# Reshaping a minibinder against a bacterial acetyltransferase

The surface this binder covers combines an exposed helix, its flanking loops and a separate proline-containing loop. It belongs to an acetyltransferase from the Terrabacteria group, which the 66-residue minibinder meets with two helices. All structures and effects on binding are a model's predictions, presumably reasonable but never measured.

Target sequence: MKIVRVERAKITRYRDGILKVYREAFSAPPYCEGPEHFERFNTSLASHLERPGFHCYVALEPDGDKVVGFAYGYSGLPGGWWWDTVACALDKESVVRWLEGCFEFVELAVMPAYQRKGIGTLLHNALLDGIPHRKAVLSTLDADTPARRLYERMNWTTLLKDFRFPSGTTPYVIMARDLTARNDG

Starting binder: DDRWEEFRRAAAELARMFEWLEYRFEQLERAEDGDDAEYRREILDRMAARYYEMYLEFVLTFVLDQ

The predicted pose of the binder on its target:
Amino acid sequence: MKIVRVERAKITRYRDGILKVYREAFSAPPYCEGPEHFERFNTSLASHLERPGFHCYVALEPDGDKVVGFAYGYSGLPGGWWWDTVACALDKESVVRWLEGCFEFVELAVMPAYQRKGIGTLLHNALLDGIPHRKAVLSTLDADTPARRLYERMNWTTLLKDFRFPSGTTPYVIMARDLTARNDG
Amino acid sequence: DDRWEEFRRAAAELARMFEWLEYRFEQLERAEDGDDAEYRREILDRMAARYYEMYLEFVLTFVLDQ
Repeated sequence: MKIVRVERAKITRYRDGILKVYREAFSAPPYCEGPEHFERFNTSLASHLERPGFHCYVALEPDGDKVVGFAYGYSGLPGGWWWDTVACALDKESVVRWLEGCFEFVELAVMPAYQRKGIGTLLHNALLDGIPHRKAVLSTLDADTPARRLYERMNWTTLLKDFRFPSGTTPYVIMARDLTARNDG
Repeated sequence: DDRWEEFRRAAAELARMFEWLEYRFEQLERAEDGDDAEYRREILDRMAARYYEMYLEFVLTFVLDQ
């Protein structure tokens, strides 16, 4: 299994594979997403890759270009939907500590047949080791999921539980991670 | 039919966004003055502007589109 950084010029090469992983990972419980969610992701990915600080990694099978997992994110900025929504629920001290200058860890997915093999951990670590940011933030389903267990093992701090975005009723956990230990110089 | 489901989802999203903003503005009005209140007002003003953009898109897509 190879973990590869996807350069912006090479995104098209892996795009169909990323979309397939997304569909398979999120169509099943507990997510149960449908075709309109997959179209929204396709459109969102086109927008996200243009964002400042965009970084993306894919997991490939050794004998080919089959994408079996991916992770990506970008710089969090005031005025972004996610950023503003979360900031409204935090006090100013927490916003300064965790949201200002953050990396938004946006998506992490692994093909169901390839889960529980450490690929999610490899993608997580590759992405966060490759960015210059001093802190990262994410939202993940407020349920007992492999992704949430990964983040808890990887020293992410919970900022909010049972958090609901205005766009839906799904409950999320909002988490943050201090990245400065790796940047000590 | 697919368009009807898109309409229902978009309408529900607008309703949730409106309720969320109403709640947050009410909390802001009850909050004590200070740097936190001003900071939250700035954020909420941006989100209210985003709500109006979502509303306009909804009208153009589902009410005025023939």

Each variant is made from and compared with the reference, the best design so far, initially the starting binder. Residues belong to the binder unless identified as the target's.

## Variant 1

Q: What do Arg16Gln in helix 1 and Arg46Gln and Arg50Phe in helix 2 do?

A: They are predicted to diminish binding greatly, leaving no reliable pose. In the reference, Arg16 hydrogen-bonds to the backbone of target Ser167, Arg46 forms a salt bridge with target Asp84, and Arg50 rests against target Trp81. Neutral glutamine cannot keep that bridge, which may contribute.

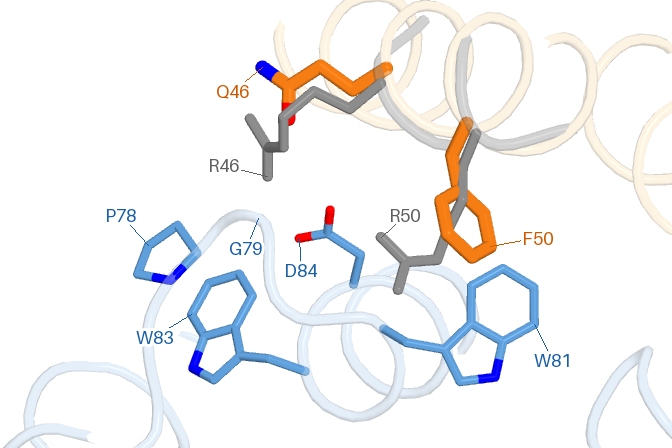
Arg50Phe and Arg46Gln, overlaid on the reference pose near target Trp81 and Asp84, with old side chains gray, new ones orange and target residues blue. Throughout, dashed lines are the polar contacts of just the one model drawn; the text goes by what most predictions agree on, which may be fewer bonds.

## Variant 2

Q: How does Glu13Lys with Ile43Thr fare?

A: It underperforms in silico, and its placement is uncertain. Glu13 only grazes target Pro166 and Ser167, whereas Ile43 fits against target Asp84, Ala87 and Cys88. Smaller, polar threonine may cover that helical patch poorly.

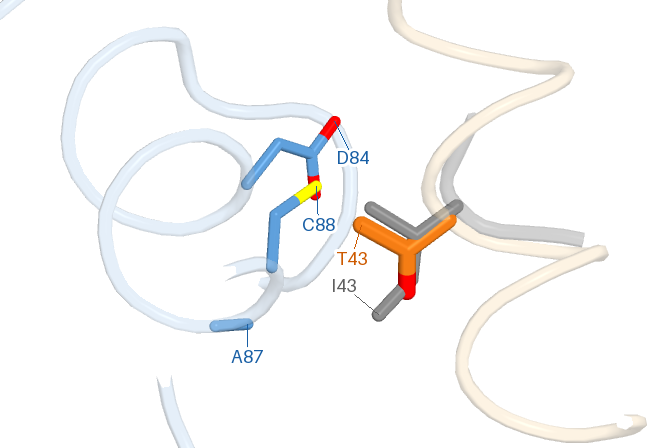
Ile43Thr beside target Asp84, Ala87 and Cys88.

## Variant 3

Q: What follows from Asp36Arg, in the connecting loop, plus Ile43Val?

A: By the model, this variant is far less likely to bind. No dependable complex emerges. Reversing the charge could disturb Asp36's hydrogen bond to the backbone of target Lys92, while valine offers the target helix less nonpolar surface.

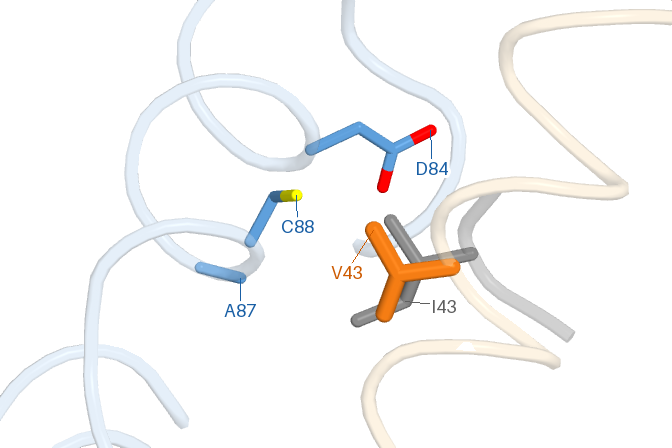
Ile43Val beside target Asp84, Ala87 and Cys88.

## Variant 4

Q: What is the effect of Glu6Arg, Arg40Lys and Arg50Tyr?

A: The modelled interaction stays about the same, and the reference stands. Position 6 has no steady contact either way. Lys40 keeps arginine's hydrogen bond to the target backbone at Cys88 but loses the one at Leu90. Tyr50 takes over the packing against target Trp81.

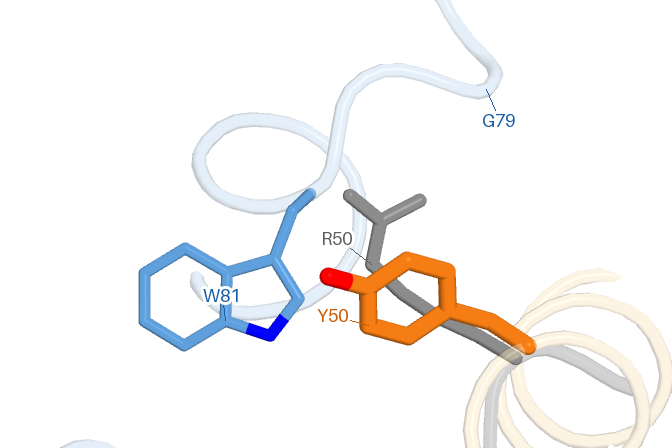
Arg50Tyr near target Gly79 and Trp81.

## Variant 5

Q: How do Arg9Lys, Met17Lys and Tyr39Phe compare with the reference?

A: Together they underperform in silico, with no trustworthy pose. In the reference, Arg9 pairs with target Glu36, Met17 touches target Trp81 and Pro166, and Tyr39 meets target Lys92 and Val95. A charge at position 17, between largely nonpolar rings, is one plausible cost.

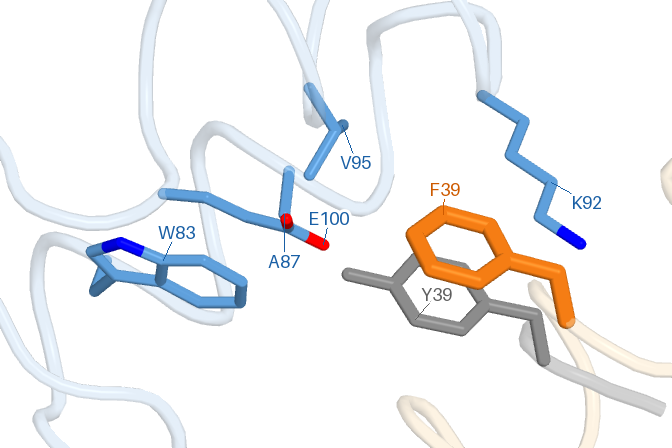
Tyr39Phe near target Trp83, Lys92 and Val95.

## Variant 6

Q: What happens with Met17Ala, Met47Leu and Arg50Tyr?

A: The modelled interaction gets much stronger, and all three substitutions enter the reference. Ala17 gives up methionine's contact with target Trp81 but gains a backbone-to-backbone hydrogen bond with target Pro166 and packing against target Ser167. A small side chain may let that loop approach more closely. Leu47 retains only target Asp84, while Tyr50 covers target Trp81. No substitution's share is isolated.

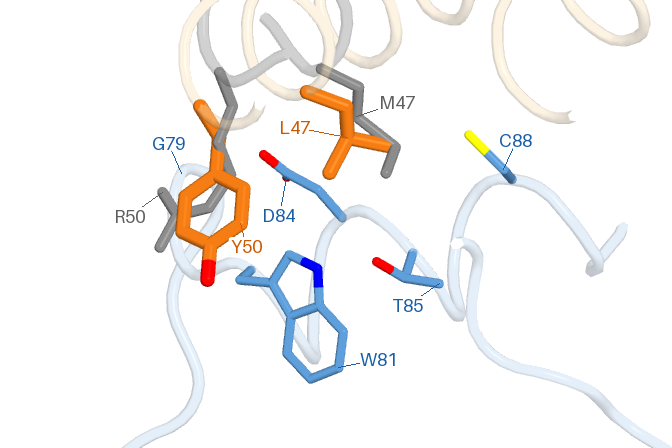
Met47Leu and Arg50Tyr near target Trp81 and Asp84.

## Variant 7

Q: What comes of Glu13Gln, Arg16Gln and Trp20Phe, all in helix 1?

A: They are predicted to diminish binding sharply. Gln13 loses the salt bridge that Glu13 now makes with target Arg40, and Gln16 loses the hydrogen bond to target Ser167. Phe20 still reaches target Cys88 and Pro166, but Ala17's contacts disappear, suggesting a loosened hold on the target loop.

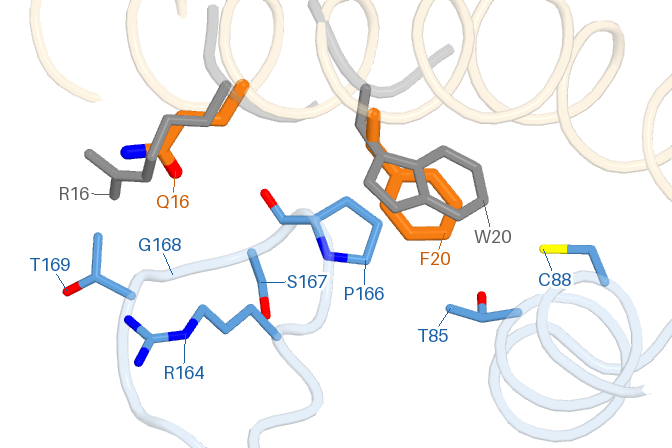
Trp20Phe and Arg16Gln near target Cys88, Pro166 and Ser167.

## Variant 8

Q: How does the model judge Arg46Lys with Tyr50Ile?

A: It finds the variant much less likely to bind and cannot place it confidently. Arg46 lies along target Pro78 and Gly79 while pairing with target Asp84. Lysine keeps the charge but perhaps not the geometry, and isoleucine lacks tyrosine's flat face for target Trp81.

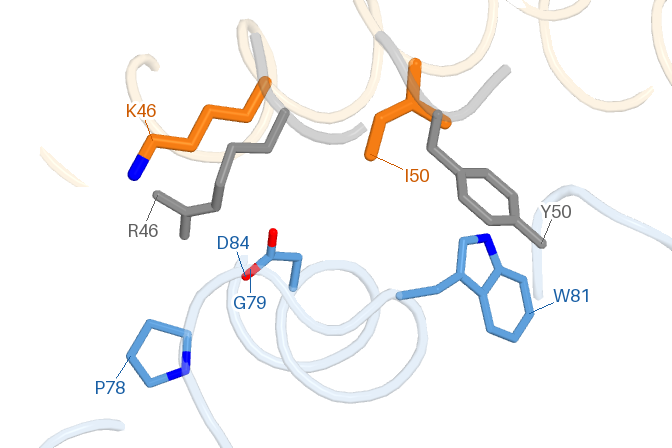
Arg46Lys and Tyr50Ile near target Pro78, Gly79, Trp81 and Asp84.

## Variant 9

Q: What do Glu13Gln, Arg24Lys and Tyr50Arg change?

A: The modelled interaction gets weaker. The salt bridge to target Arg40 disappears, and Lys24 merely brushes target Cys88, whose backbone Arg24 hydrogen-bonds. Arg50 keeps contact with target Trp81 and adds a hydrogen bond to the backbone of target Gly79, apparently without compensating.

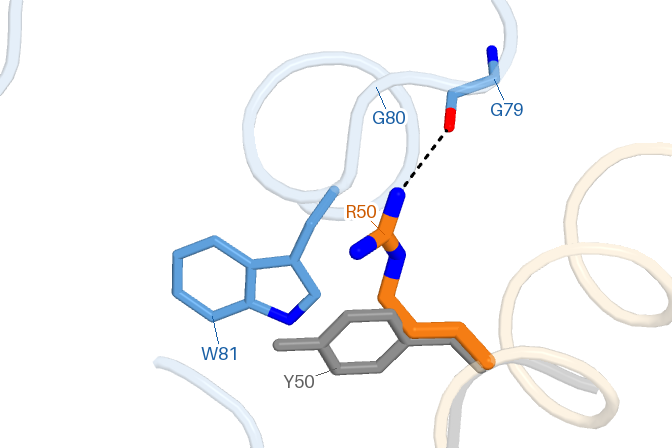
Tyr50Arg near target Gly79, Gly80 and Trp81.

## Variant 10

Q: How do Glu13Gln, Arg40Tyr and Tyr50Phe perform?

A: They underperform heavily in silico, without a settled pose. Glutamine removes the charge facing target Arg40. On the binder, tyrosine probably cannot reproduce Arg40's hydrogen bonds to the backbone of target Cys88 and Leu90.

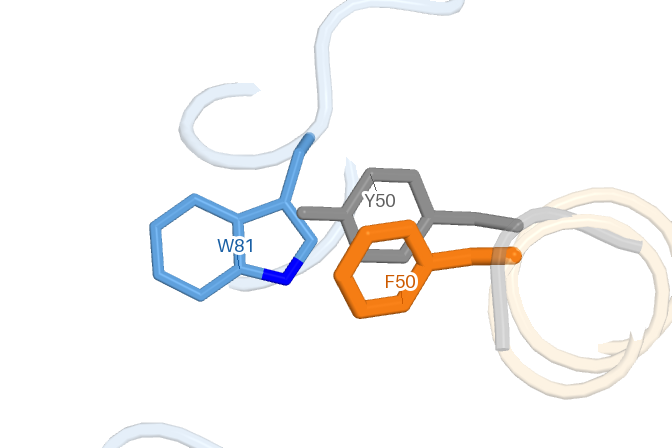
Tyr50Phe, overlaid on the reference pose beside target Trp81.

## Variant 11

Q: What about the neighbouring substitutions Arg16Leu and Ala17Gln?

A: Binding becomes far less likely by the model, which finds no convincing arrangement. Leucine's side chain cannot hydrogen-bond to target Ser167 as arginine's does, and glutamine may crowd the close backbone contact with target Pro166.

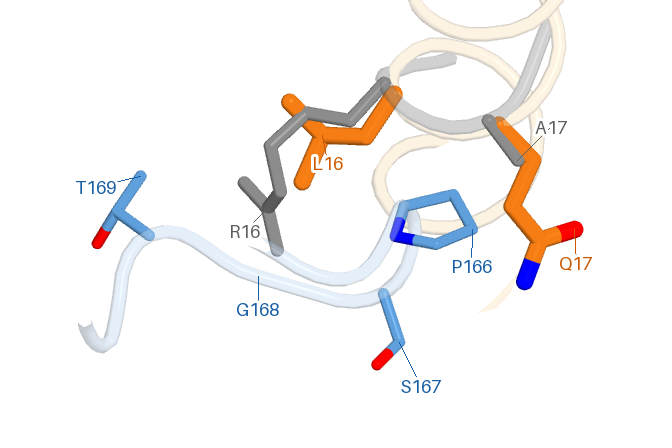
Arg16Leu and Ala17Gln beside the target loop from Pro166 to Thr169.

## Variant 12

Q: What results from Tyr39Met and Arg40Leu, early in helix 2?

A: The pair is predicted to diminish binding greatly, and the pose is unresolved. Tyr39 only skims the target in the reference, so the likelier cost is losing Arg40's hydrogen bonds to target Cys88 and Leu90.

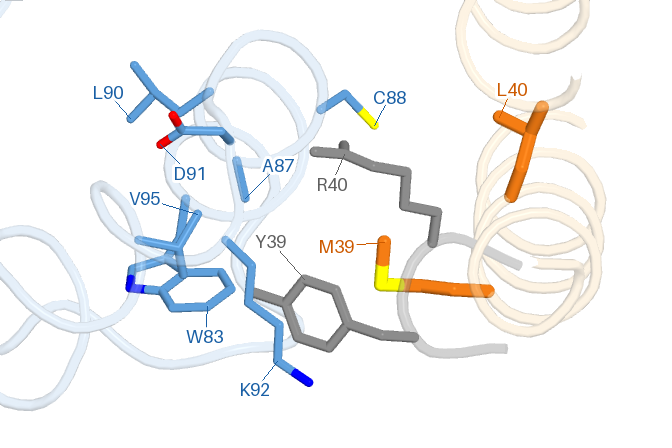
Arg40Leu and Tyr39Met, overlaid on the reference pose near target Cys88, Leu90 and Val95.

## Variant 13

Q: How does Glu13Thr with Tyr51Gln turn out?

A: It underperforms in silico. Thr13 trades the salt bridge with target Arg40 for contact with target Ser167. Tyr51 hydrogen-bonds to target Trp81 and lies against both it and target Pro166, whereas Gln51 makes no lasting contact, perhaps lacking the ring's reach.

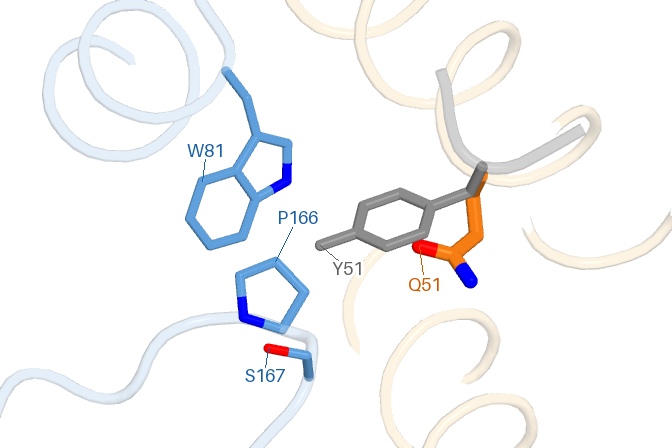
Tyr51Gln near target Trp81, Pro166 and Ser167.

## Variant 14

Q: What do Tyr39Phe and Ile43Leu, a helical turn apart, do?

A: They are predicted to boost binding, and both join the reference. Where tyrosine makes only glancing contact, Phe39 settles against target Trp83, Lys92 and Val95. Leu43 keeps target Asp84 and Cys88 and adds target Trp83 and Ala87, although Leu44 loses target Cys88. Removing a hydroxyl and moving a branch point may improve the nonpolar fit. Tyr39Phe also appears in variant 5, so it guarantees no gain.

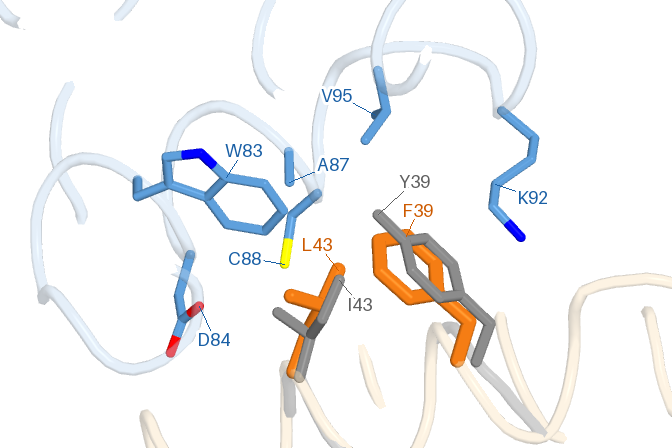
Ile43Leu and Tyr39Phe near target Trp83, Ala87 and Val95.

## Variant 15

Q: What is the outcome of Trp20Tyr with Arg40Lys?

A: The modelled interaction weakens. Lys40 preserves the hydrogen bonds to the backbone of target Ala87, Cys88 and Leu90. Tyr20 keeps target Pro166, but both it and Arg24 lose target Cys88. This suggests, without proving, that the smaller ring is responsible.

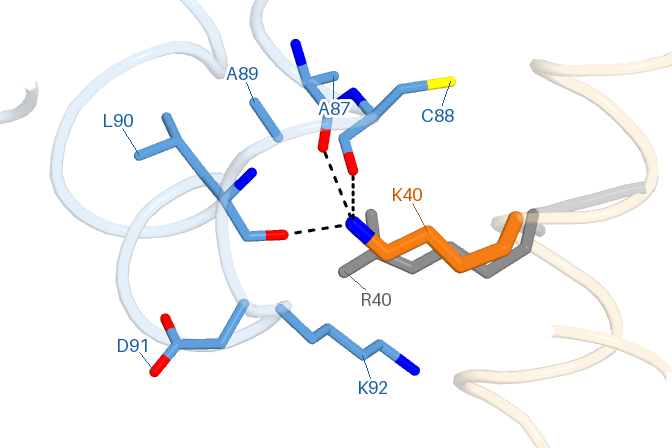
Arg40Lys near target Ala87, Cys88 and Leu90.

## Variant 16

Q: How do Glu6Arg, Trp20Tyr and Asp36Glu fare?

A: They underperform by a wide margin in silico. Positions 6 and 36 make little or no contact before or after. Tyr20 leaves target Cys88 and hydrogen-bonds to the backbone of target Thr85. Arg16 gains a hydrogen bond to target Pro166 while Ala17 loses its own, possibly reflecting a poorer seating of helix 1.

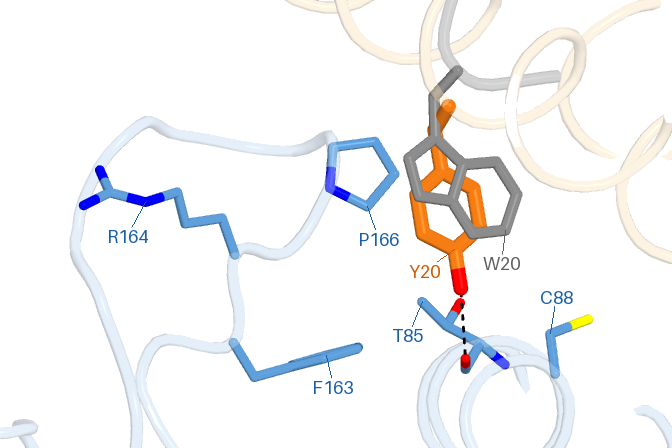
Trp20Tyr near target Thr85, Cys88 and Pro166.

## Variant 17

Q: What follows from Trp20Val and Arg24Val?

A: The modelled interaction gets much weaker. Val20 reaches target Pro166 but no longer target Cys88, which Val24 touches without arginine's hydrogen bond. Arg16 also loses target Ser167 and Thr169. Valine may be too short here, and its branching generally suits helices poorly.

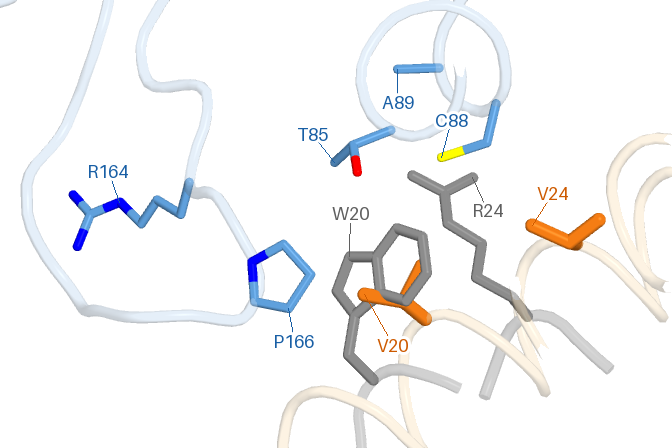
Trp20Val and Arg24Val near target Cys88 and Pro166.

## Variant 18

Q: What happens with Arg16Asn, Trp20Met and Phe39Asp?

A: The variant is far less likely to bind, by the model, and has no credible placement. Asparagine may fall short of target Ser167, methionine lacks the broad ring spanning target Cys88 and Pro166, and aspartate puts a charge where phenylalanine meets target Trp83 and Val95.

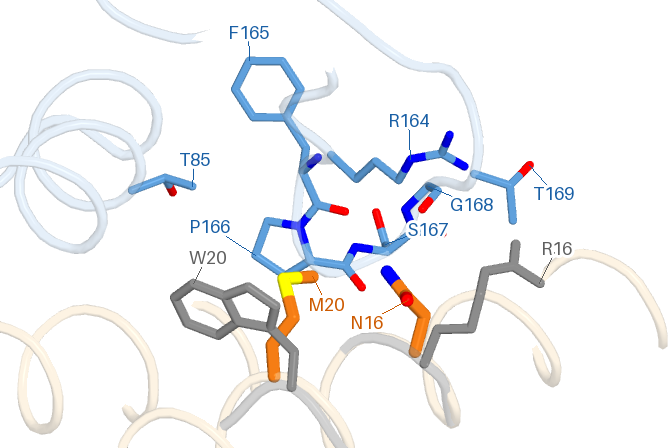
Arg16Asn and Trp20Met, overlaid on the reference pose near target Thr85, Pro166 and Ser167.

## What this target wants

Variant 14 is the best overall. Carrying Met17Ala, Tyr39Phe, Ile43Leu, Met47Leu and Arg50Tyr, it far outperforms the start in silico, with a confidently predicted interface.

Final binder: DDRWEEFRRAAAELARAFEWLEYRFEQLERAEDGDDAEFRRELLDRLAAYYYEMYLEFVLTFVLDQ

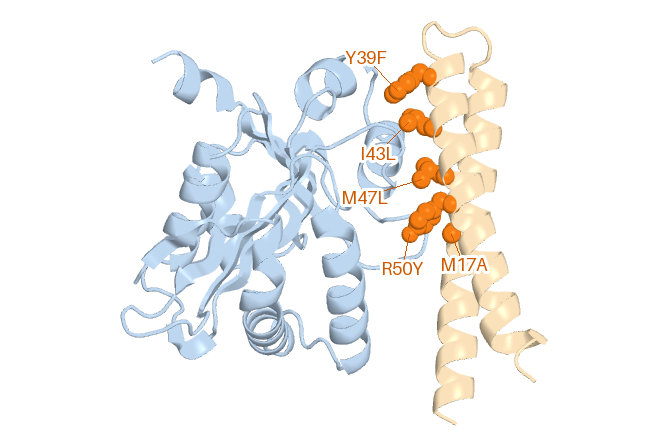
The final complex, with the target pale blue, the binder pale orange and side chains differing from the start as orange spheres.

On helix 1, the predictions favor small Ala17 against target Pro166, long Arg16 reaching the backbone of target Ser167, and broad Trp20 spanning target Pro166 and Cys88, with Arg24 hydrogen-bonding to the latter's backbone.

On helix 2, they favor nonpolar Phe39 and Leu43 near target Trp83, and a long hydrogen-bond donor at position 40, where lysine can make contacts similar to arginine's. Arg46 and Leu47 meet target Asp84, while aromatic Tyr50 and Tyr51 cover target Trp81.

The predictions disfavor variants that replace Glu13, Arg16 or Arg46, shrink Trp20, shorten position 43, or put lysine or glutamine at 17, aspartate at 39, or leucine or tyrosine at 40. Because every variant combines substitutions, these preferences at single positions remain inferences.